The binder covers a patch of the thiol-disulfide oxidoreductase YkuV made up of a beta strand, the glycine-rich loop after it and a helix bearing several positive charges. The target's N-terminus and a loop carrying glutamates and a tyrosine complete the surface. No binding data stand behind what follows: every structure and every outcome is computed.

Target sequence: MKLRQPMPELTGEKAWLNGEVTREQLIGEKPTLIHFWSISCHLCKEAMPQVNEFRDKYQDQLNVVAVHMPRSEDDLDPGKIKETAAEHDITQPIFVDSDHALTDAFENEYVPAYYVFDKTGQLRHFQAGGSGMKMLEKRVNRVLAETE

Starting binder, a 94-residue minibinder: MSSARLLRLSTYRARGELVYVALFEDRRSGRRYYVINYKGRFVFLPAEGDLSLEEVLRRVKRLFKIEELEEISEEVSSMEIEDGEDIFEEVINR

This is the structural model for those sequences.
């Protein structure tokens, strides 16, 4: 996705875990963090405690949505997806993207990947890969400051 | 407070836009990683093991759908950065 591009519709899921959300529900009052992960992704799991801390710290100001993006057939097991999400305390809504509907709509090619949308649903920040959680928080805070 | 050291900044051009490839060292762990910036989009890749600059550029091309990268410059550095974001903001907003 390019900066300022609108958030895609959140459709084509195999399932939702921890409830479901629509693009309409995410737009209007709060910025949104959408992050891509996979059960086979070690860097995703290493970063997840920081994502969770960030989710909880900003729960009243920021929407957080996870997207499970399979990288192989081994990543498709619904039971393992649910178990791994529980093991890593991923309590936000999880779009199970087994058919790559959101992956293709976002043109996402890497996990972990992080997309920050402002309250109008425009993309304000993209980053991929591990070790960038300090930058992610600064960029989210920049967007949050705009919505005073 | 310094959290990273910039070791190298390589700059490329793709279709009229600059691609920055920065090699950082984390001050706490001593681990190295690349931060790539293209049109305000960031990619973080570990630089340990066999991840060469050539492999980093190949991943950058695939991720951003870039066919060719024209090398502009390479700068060796020992500048200490509180956050990698600050250096890229100064460069971009210049």

At the start, the binder's fourth strand pairs with the target's strand, with Phe42 and Phe44 making backbone hydrogen bonds and laying their rings against the neighboring surface. Binder Arg41 reaches the target's N-terminus, and binder Leu45 meets target Tyr110. Binder Asp83 and Glu89 form salt bridges with target Lys138 and Arg142, respectively. Each mutant below carries one substitution and is compared with the reference, the best design up to that point.

## R62K

R62K is predicted to be roughly affinity-neutral. Arg62, in the binder's first helix, only grazes target Glu109, and lysine does the same. Both offer a positive charge on a flexible chain, which may make them interchangeable at so loose a contact. The starting design remains the reference.

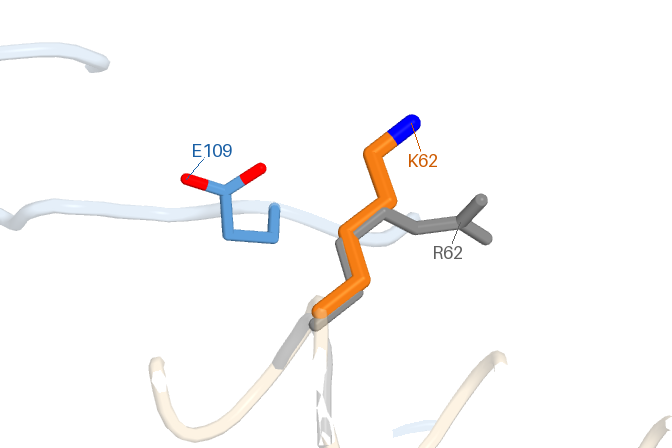
R62K beside target Glu109, with the old side chain in gray, the new one in orange and target residues in blue. These views use one predicted model apiece and draw its polar contacts as dashes; a bond that most other predictions lack is treated as absent in the text.

## F42R

Against the reference, F42R is predicted to bind far worse. Binder Phe42 rests against target His125, Gln127, Met135 and Arg139, while its backbone hydrogen-bonds to Phe126 and Ala128. With arginine here, the model cannot place the binder reliably. Losing the flat ring probably removes support for the strand pairing, and a positive charge near Arg139 may add to the cost. Phe42 stays.

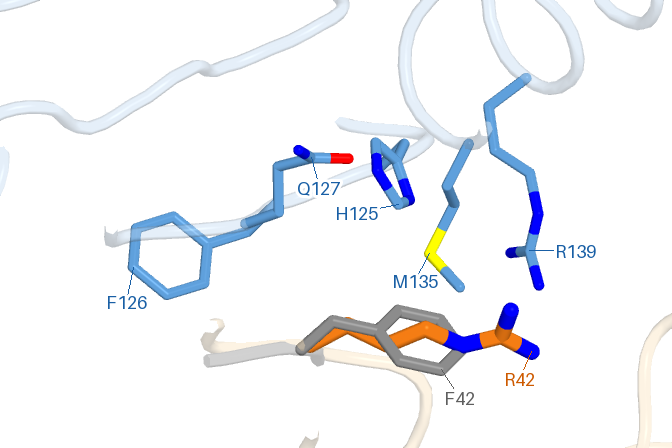
F42R laid onto the earlier design's pose, with target His125, Phe126, Gln127, Met135 and Arg139.

## F42N

F42N comes out as strongly unfavorable for predicted binding, and it is dropped. Again the ring's contacts give way to an uncertain binding mode. Asparagine is small, polar and uncharged, so charge repulsion cannot explain both results. The more likely common cause is the missing aromatic surface against target Gln127 and Met135.

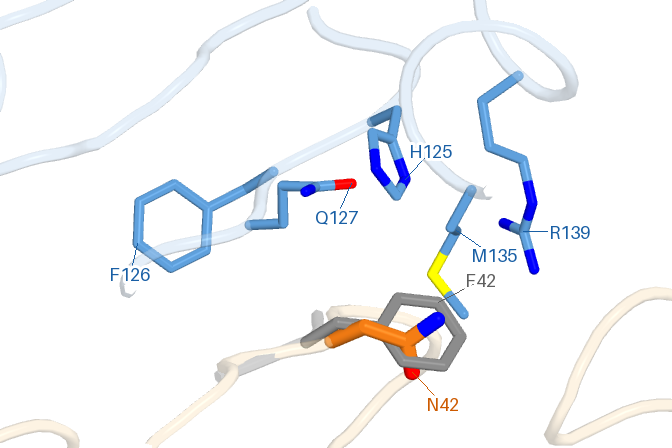
F42N laid onto the earlier design's pose, with target His125, Phe126, Gln127, Met135 and Arg139.

## G84W

Carrying G84W, the binder is expected to bind worse than the reference. Gly84 sits in a binder loop at the fringe of target Met135, and the tryptophan mutant has no dependable placement. Glycine allows backbone shapes that other residues resist, so the large ring may disturb the loop. The glycine is retained.

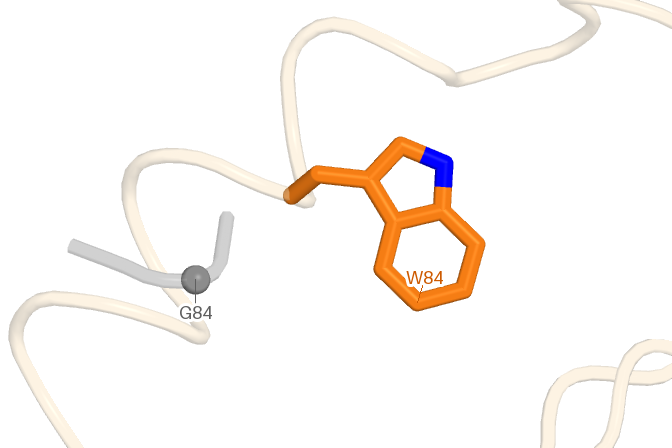
G84W, with no target residue close enough to be drawn.

## R59I

Per the model, R59I probably enhances recognition of the target. Position 59, in the binder's first helix, only brushes target Tyr110 with either side chain. The new contact comes one turn along, where binder Leu63 now settles against that tyrosine. Replacing a long, charged residue with a compact hydrophobic one may help this face of the helix fit the ring. The mutant becomes the reference.

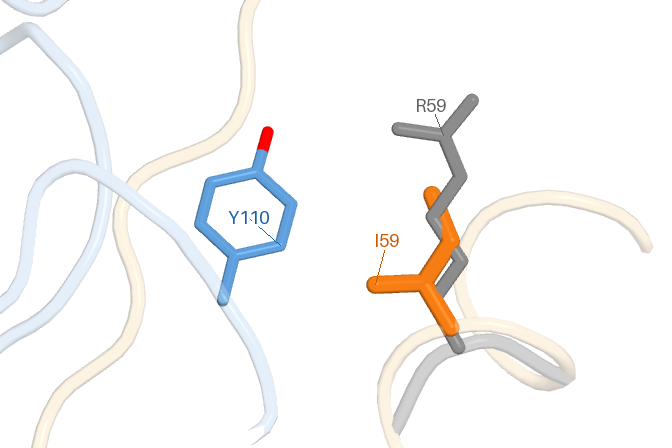
R59I next to target Tyr110.

## K65F

For K65F, predicted binding is much lower. Lys65 lies in a binder loop, in glancing contact with target Glu107 and Glu109, and with phenylalanine the model finds no convincing arrangement of the complex. Even a loosely placed lysine can complement an acidic patch, which a hydrophobic ring cannot do. The reference keeps its lysine.

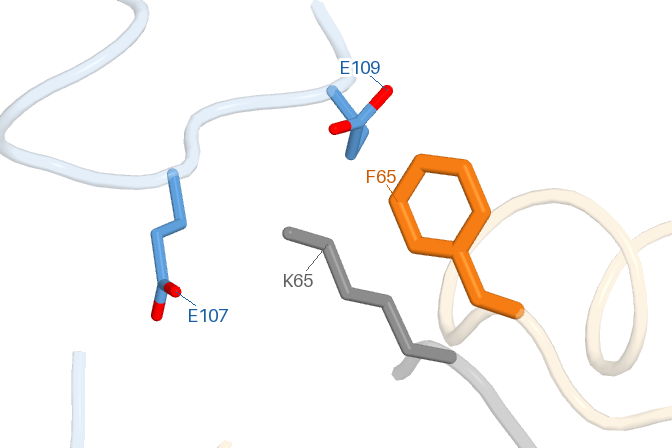
K65F near target Glu107 and Glu109.

## G40R

The model classes G40R as strongly affinity-reducing, so it is set aside. Gly40, in the loop leading into the binder's pairing strand, makes only slight contact with target Leu3. The arginine mutant cannot be positioned with confidence. The turn may need glycine's flexibility, or a long cationic side chain may fit poorly so near target Lys2.

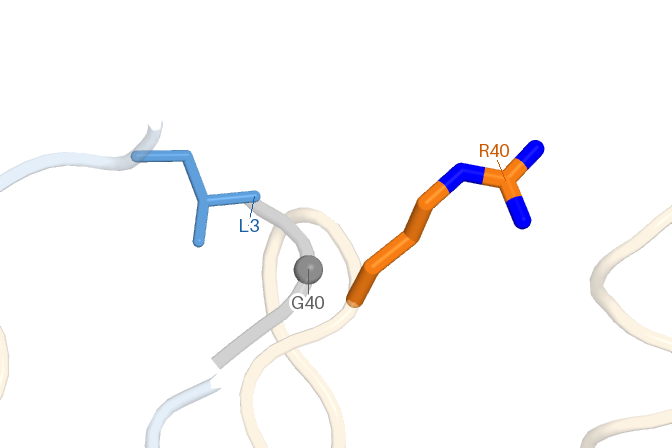
G40R next to target Leu3.

## F64V

Compared with the reference, F64V binds far worse in the prediction. Phe64, in the binder's first helix, lightly touches target Phe126, and with valine the binding mode becomes uncertain. So faint a contact hardly explains so large an effect. The ring may also support the binder's own fold, where the smaller valine would leave a gap. Phe64 is kept.

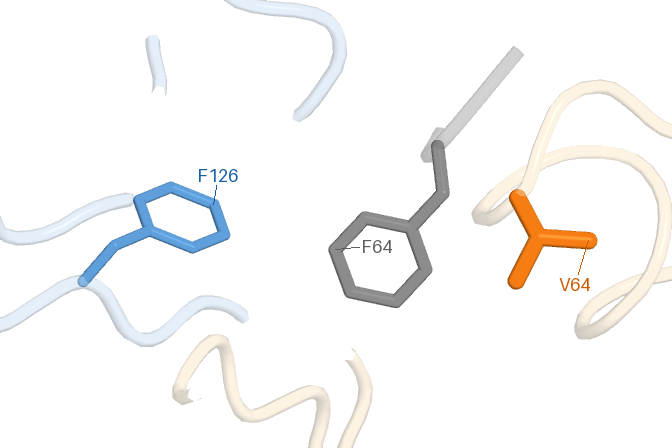
F64V next to target Phe126.

## E89V

The computed effect of E89V on binding is unfavorable. In the reference, Glu89 of the binder's second helix forms salt bridges with target Arg139 and Arg142, whereas valine holds no lasting contact. Binder Phe42 also loses touch with Arg139, though binder Val43 gains a contact with target Ala128. The lost charge pairing probably outweighs that gain, and the reference is unchanged.

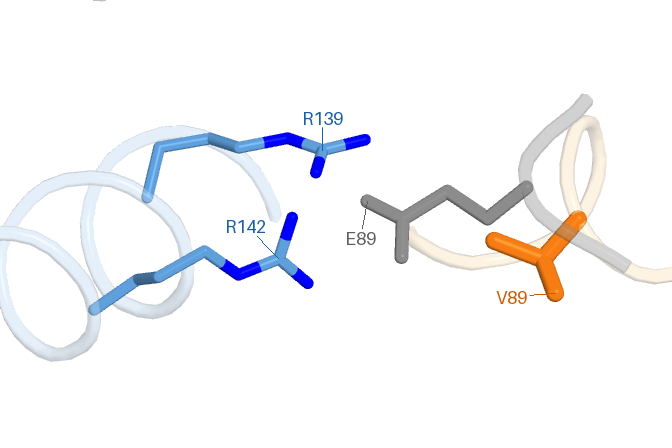
E89V with target Arg139 and Arg142.

## K39E

With K39E, the binder is predicted to bind better than the reference. Lys39, in the loop before the pairing strand, skims target Leu3, and glutamate skims both Lys2 and Leu3. No salt bridge appears, but a negative charge plausibly suits the neighborhood of Lys2 better than a positive one. This mutant, carrying R59I and K39E, is the new reference.

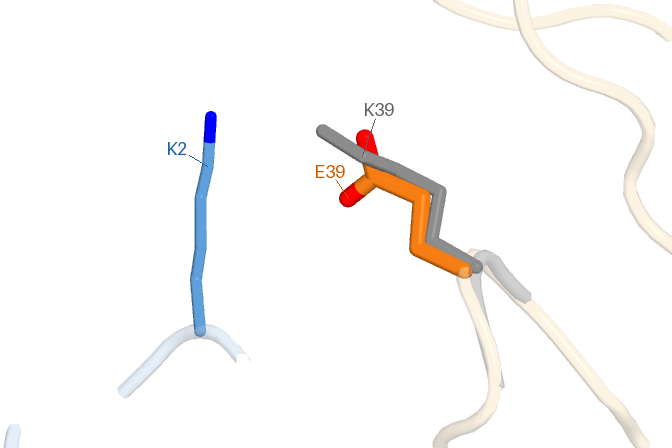
K39E near target Lys2.

## R41V

According to the model, R41V probably impairs recognition of the target. Binder Arg41 hydrogen-bonds to the backbone of target Met1 and lies along Lys2, Leu3 and Phe126. Valine instead meets target Leu123 and Arg124, and the binder shifts.

Binder Phe42 gains backbone hydrogen bonds with Arg124 and His125 but loses its bond to Ala128 and its contact with Gln127. Binder Val43 picks up Phe126, while Leu45 leaves Tyr110. The arginine's long reach seems to help hold the strands in register, and it is retained.

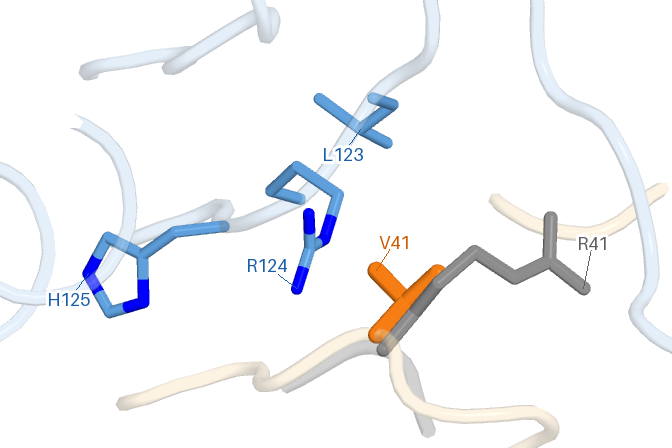
R41V, with the old binder laid onto the new pose, beside target Leu123, Arg124 and His125.

## K65N

Predicted binding is lower for K65N. In the current reference, binder Lys65 leans on target Glu107 and forms a salt bridge with Glu109, while asparagine maintains neither contact. Together with K65F, this suggests that the acidic loop calls for a long, positive side chain and that polarity alone is not enough. The substitution is discarded.

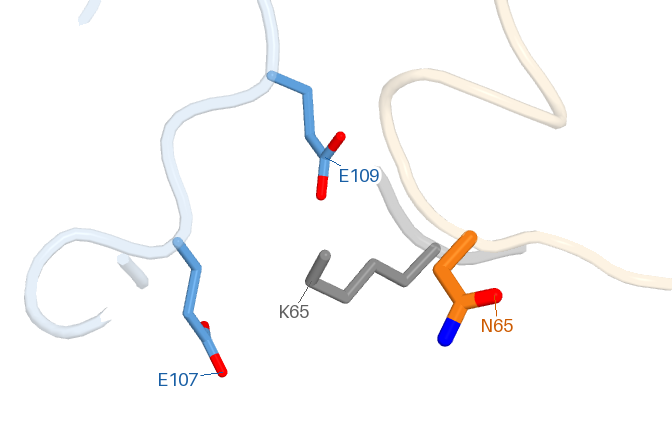
K65N near target Glu107 and Glu109.

## F42W

F42W registers as about affinity-neutral in the model. Tryptophan preserves the backbone bonds to target Phe126 and Ala128 and the contacts with His125, Gln127 and Met135, giving up only Arg139. This fits the idea that binder position 42 needs an aromatic ring, though a bigger one brings no clear benefit. The reference stands.

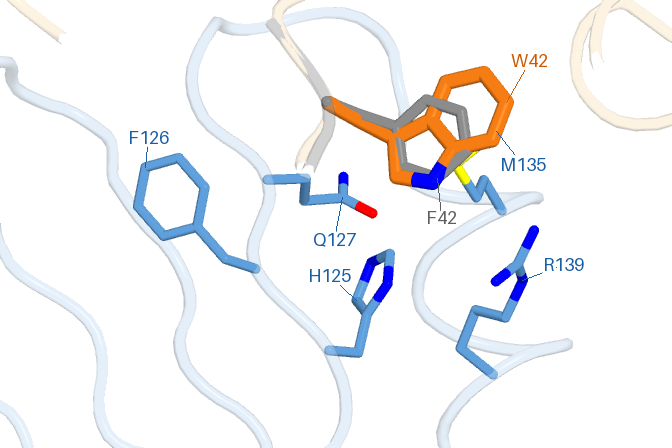
F42W with target His125, Phe126, Gln127, Met135 and Arg139.

## E85G

E85G is expected to bind about as well as the reference. Glu85, in a binder loop, sits at the margin of target Gly132, Lys134 and Met135, and glycine keeps just a faint contact with Met135. The side chain appears to contribute little in this design. With no clear gain, the substitution is not carried forward.

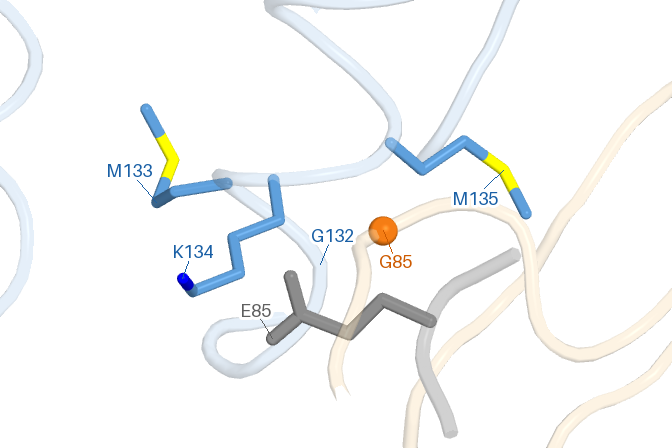
E85G near target Gly132, Met133, Lys134 and Met135.

## F42Y

For binding to the target, F42Y is computed to be favorable. Tyrosine keeps the backbone bonds to target Phe126 and Ala128 and still covers Gln127 and Met135. Its ring no longer engages His125 or Arg139, and binder Glu89 loses its salt bridge with target Arg142. The contacts therefore do not explain the gain, although an aromatic ring with a polar tip may suit this partly polar site. F42Y joins R59I and K39E in the reference.

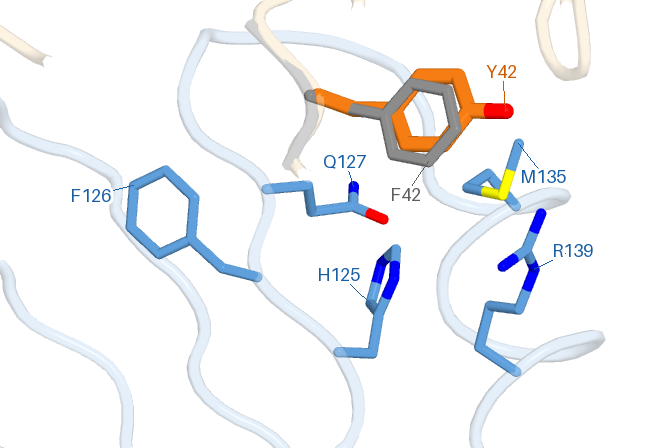
F42Y with target His125, Phe126, Gln127, Met135 and Arg139.

## L63I

Carrying L63I, the binder outdoes the reference in predicted binding. Leucine and isoleucine at this position in the first helix both nestle against target Tyr110 and Phe126. Since the partners are the same, the benefit may come from shape, with isoleucine's branch nearer the backbone fitting the rings more closely. The substitution is added to the reference.

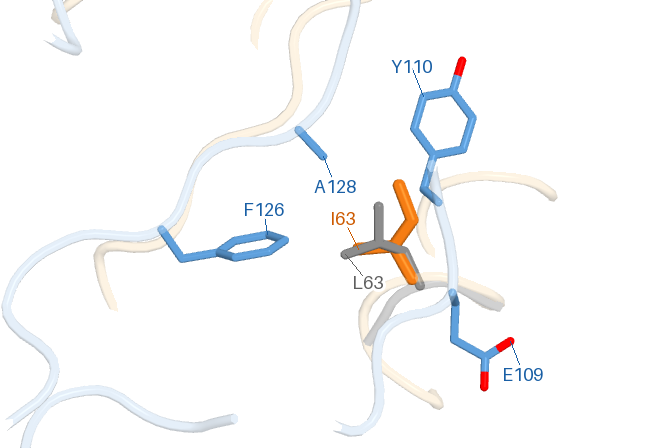
L63I with target Glu109, Tyr110, Phe126 and Ala128.

## Y33L

The model suggests that Y33L leaves recognition of the target about the same. Tyr33, in the binder's third strand, has no persistent contact with the target, while leucine reaches Ser131. Binder Phe44 also gains a backbone hydrogen bond with target Gly130, and binder Pro46 comes to rest against that glycine. These extra contacts bring no clear advantage, so the reference keeps Tyr33.

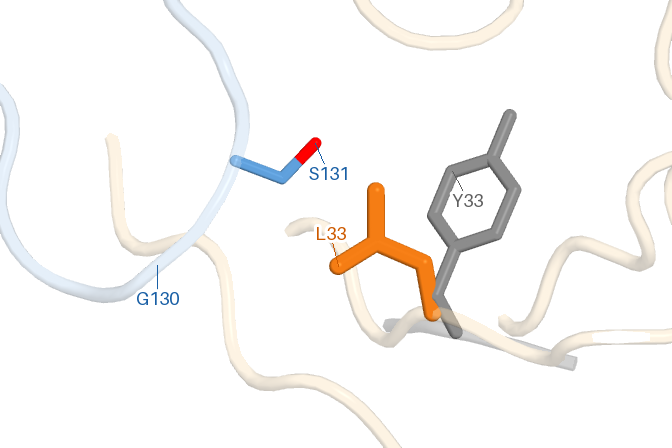
Y33L near target Gly130 and Ser131.

## L45F

For L45F, modelled binding is far lower. Leu45, on the binder's pairing strand, sits against target Tyr110, as does phenylalanine, and the mutant adds a contact between binder Val43 and target Ala128. Nothing in these contacts accounts for the drop. One possibility is that the rigid ring crowds a space shared with the binder's first helix. Leu45 stays.

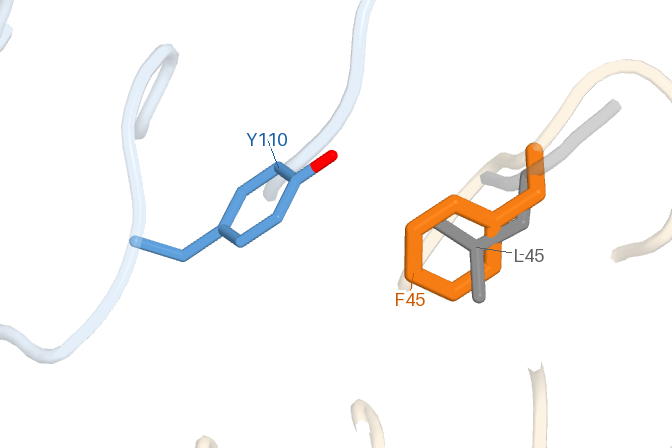
L45F next to target Tyr110.

## The resulting design

The best design overall carries K39E, F42Y, R59I and L63I. It is predicted to bind far better than the starting binder, and the model is confident about its interface.

Final sequence: MSSARLLRLSTYRARGELVYVALFEDRRSGRRYYVINYEGRYVFLPAEGDLSLEEVLRIVKRIFKIEELEEISEEVSSMEIEDGEDIFEEVINR

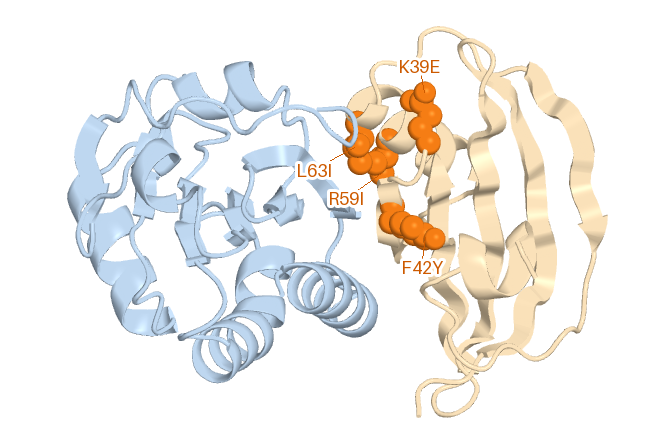
The whole final complex, with the target in pale blue, the binder in pale orange and the side chains that differ from the start as orange spheres.

## What YkuV wants from a binder

The predictions favor a strand paired with target Phe126 and Ala128, with aromatic side chains covering Gln127 and Met135. At binder position 42, tyrosine does best, and phenylalanine and tryptophan also serve. Phe44 extends this cover to target Ser131 and Gly132, though it was never varied. Binder Arg41 appears to fix the register by reaching the backbone of target Met1.

Around target Tyr110 and Phe126, the model prefers a close hydrophobic fit, supplied by binder Leu45, Ile59, Ile63 and Phe64. At the edges it favors complementary charge. Binder Lys65 and Arg62 pair with target Glu109, Glu39 lies near target Lys2, and in the final design binder Asp86 pairs with target Lys138 and Arg139. Glutamate also beats valine at binder position 89, although its salt bridges do not persist in the final design.

The predictions argue against losing the ring at binder position 42 or 64, putting phenylalanine at 45, shortening Arg41 to valine, removing the charge at 65, and placing bulky residues at Gly40 or Gly84. Several of these positions make only faint contact with the target, so a light touch is no guarantee that a residue is free to change.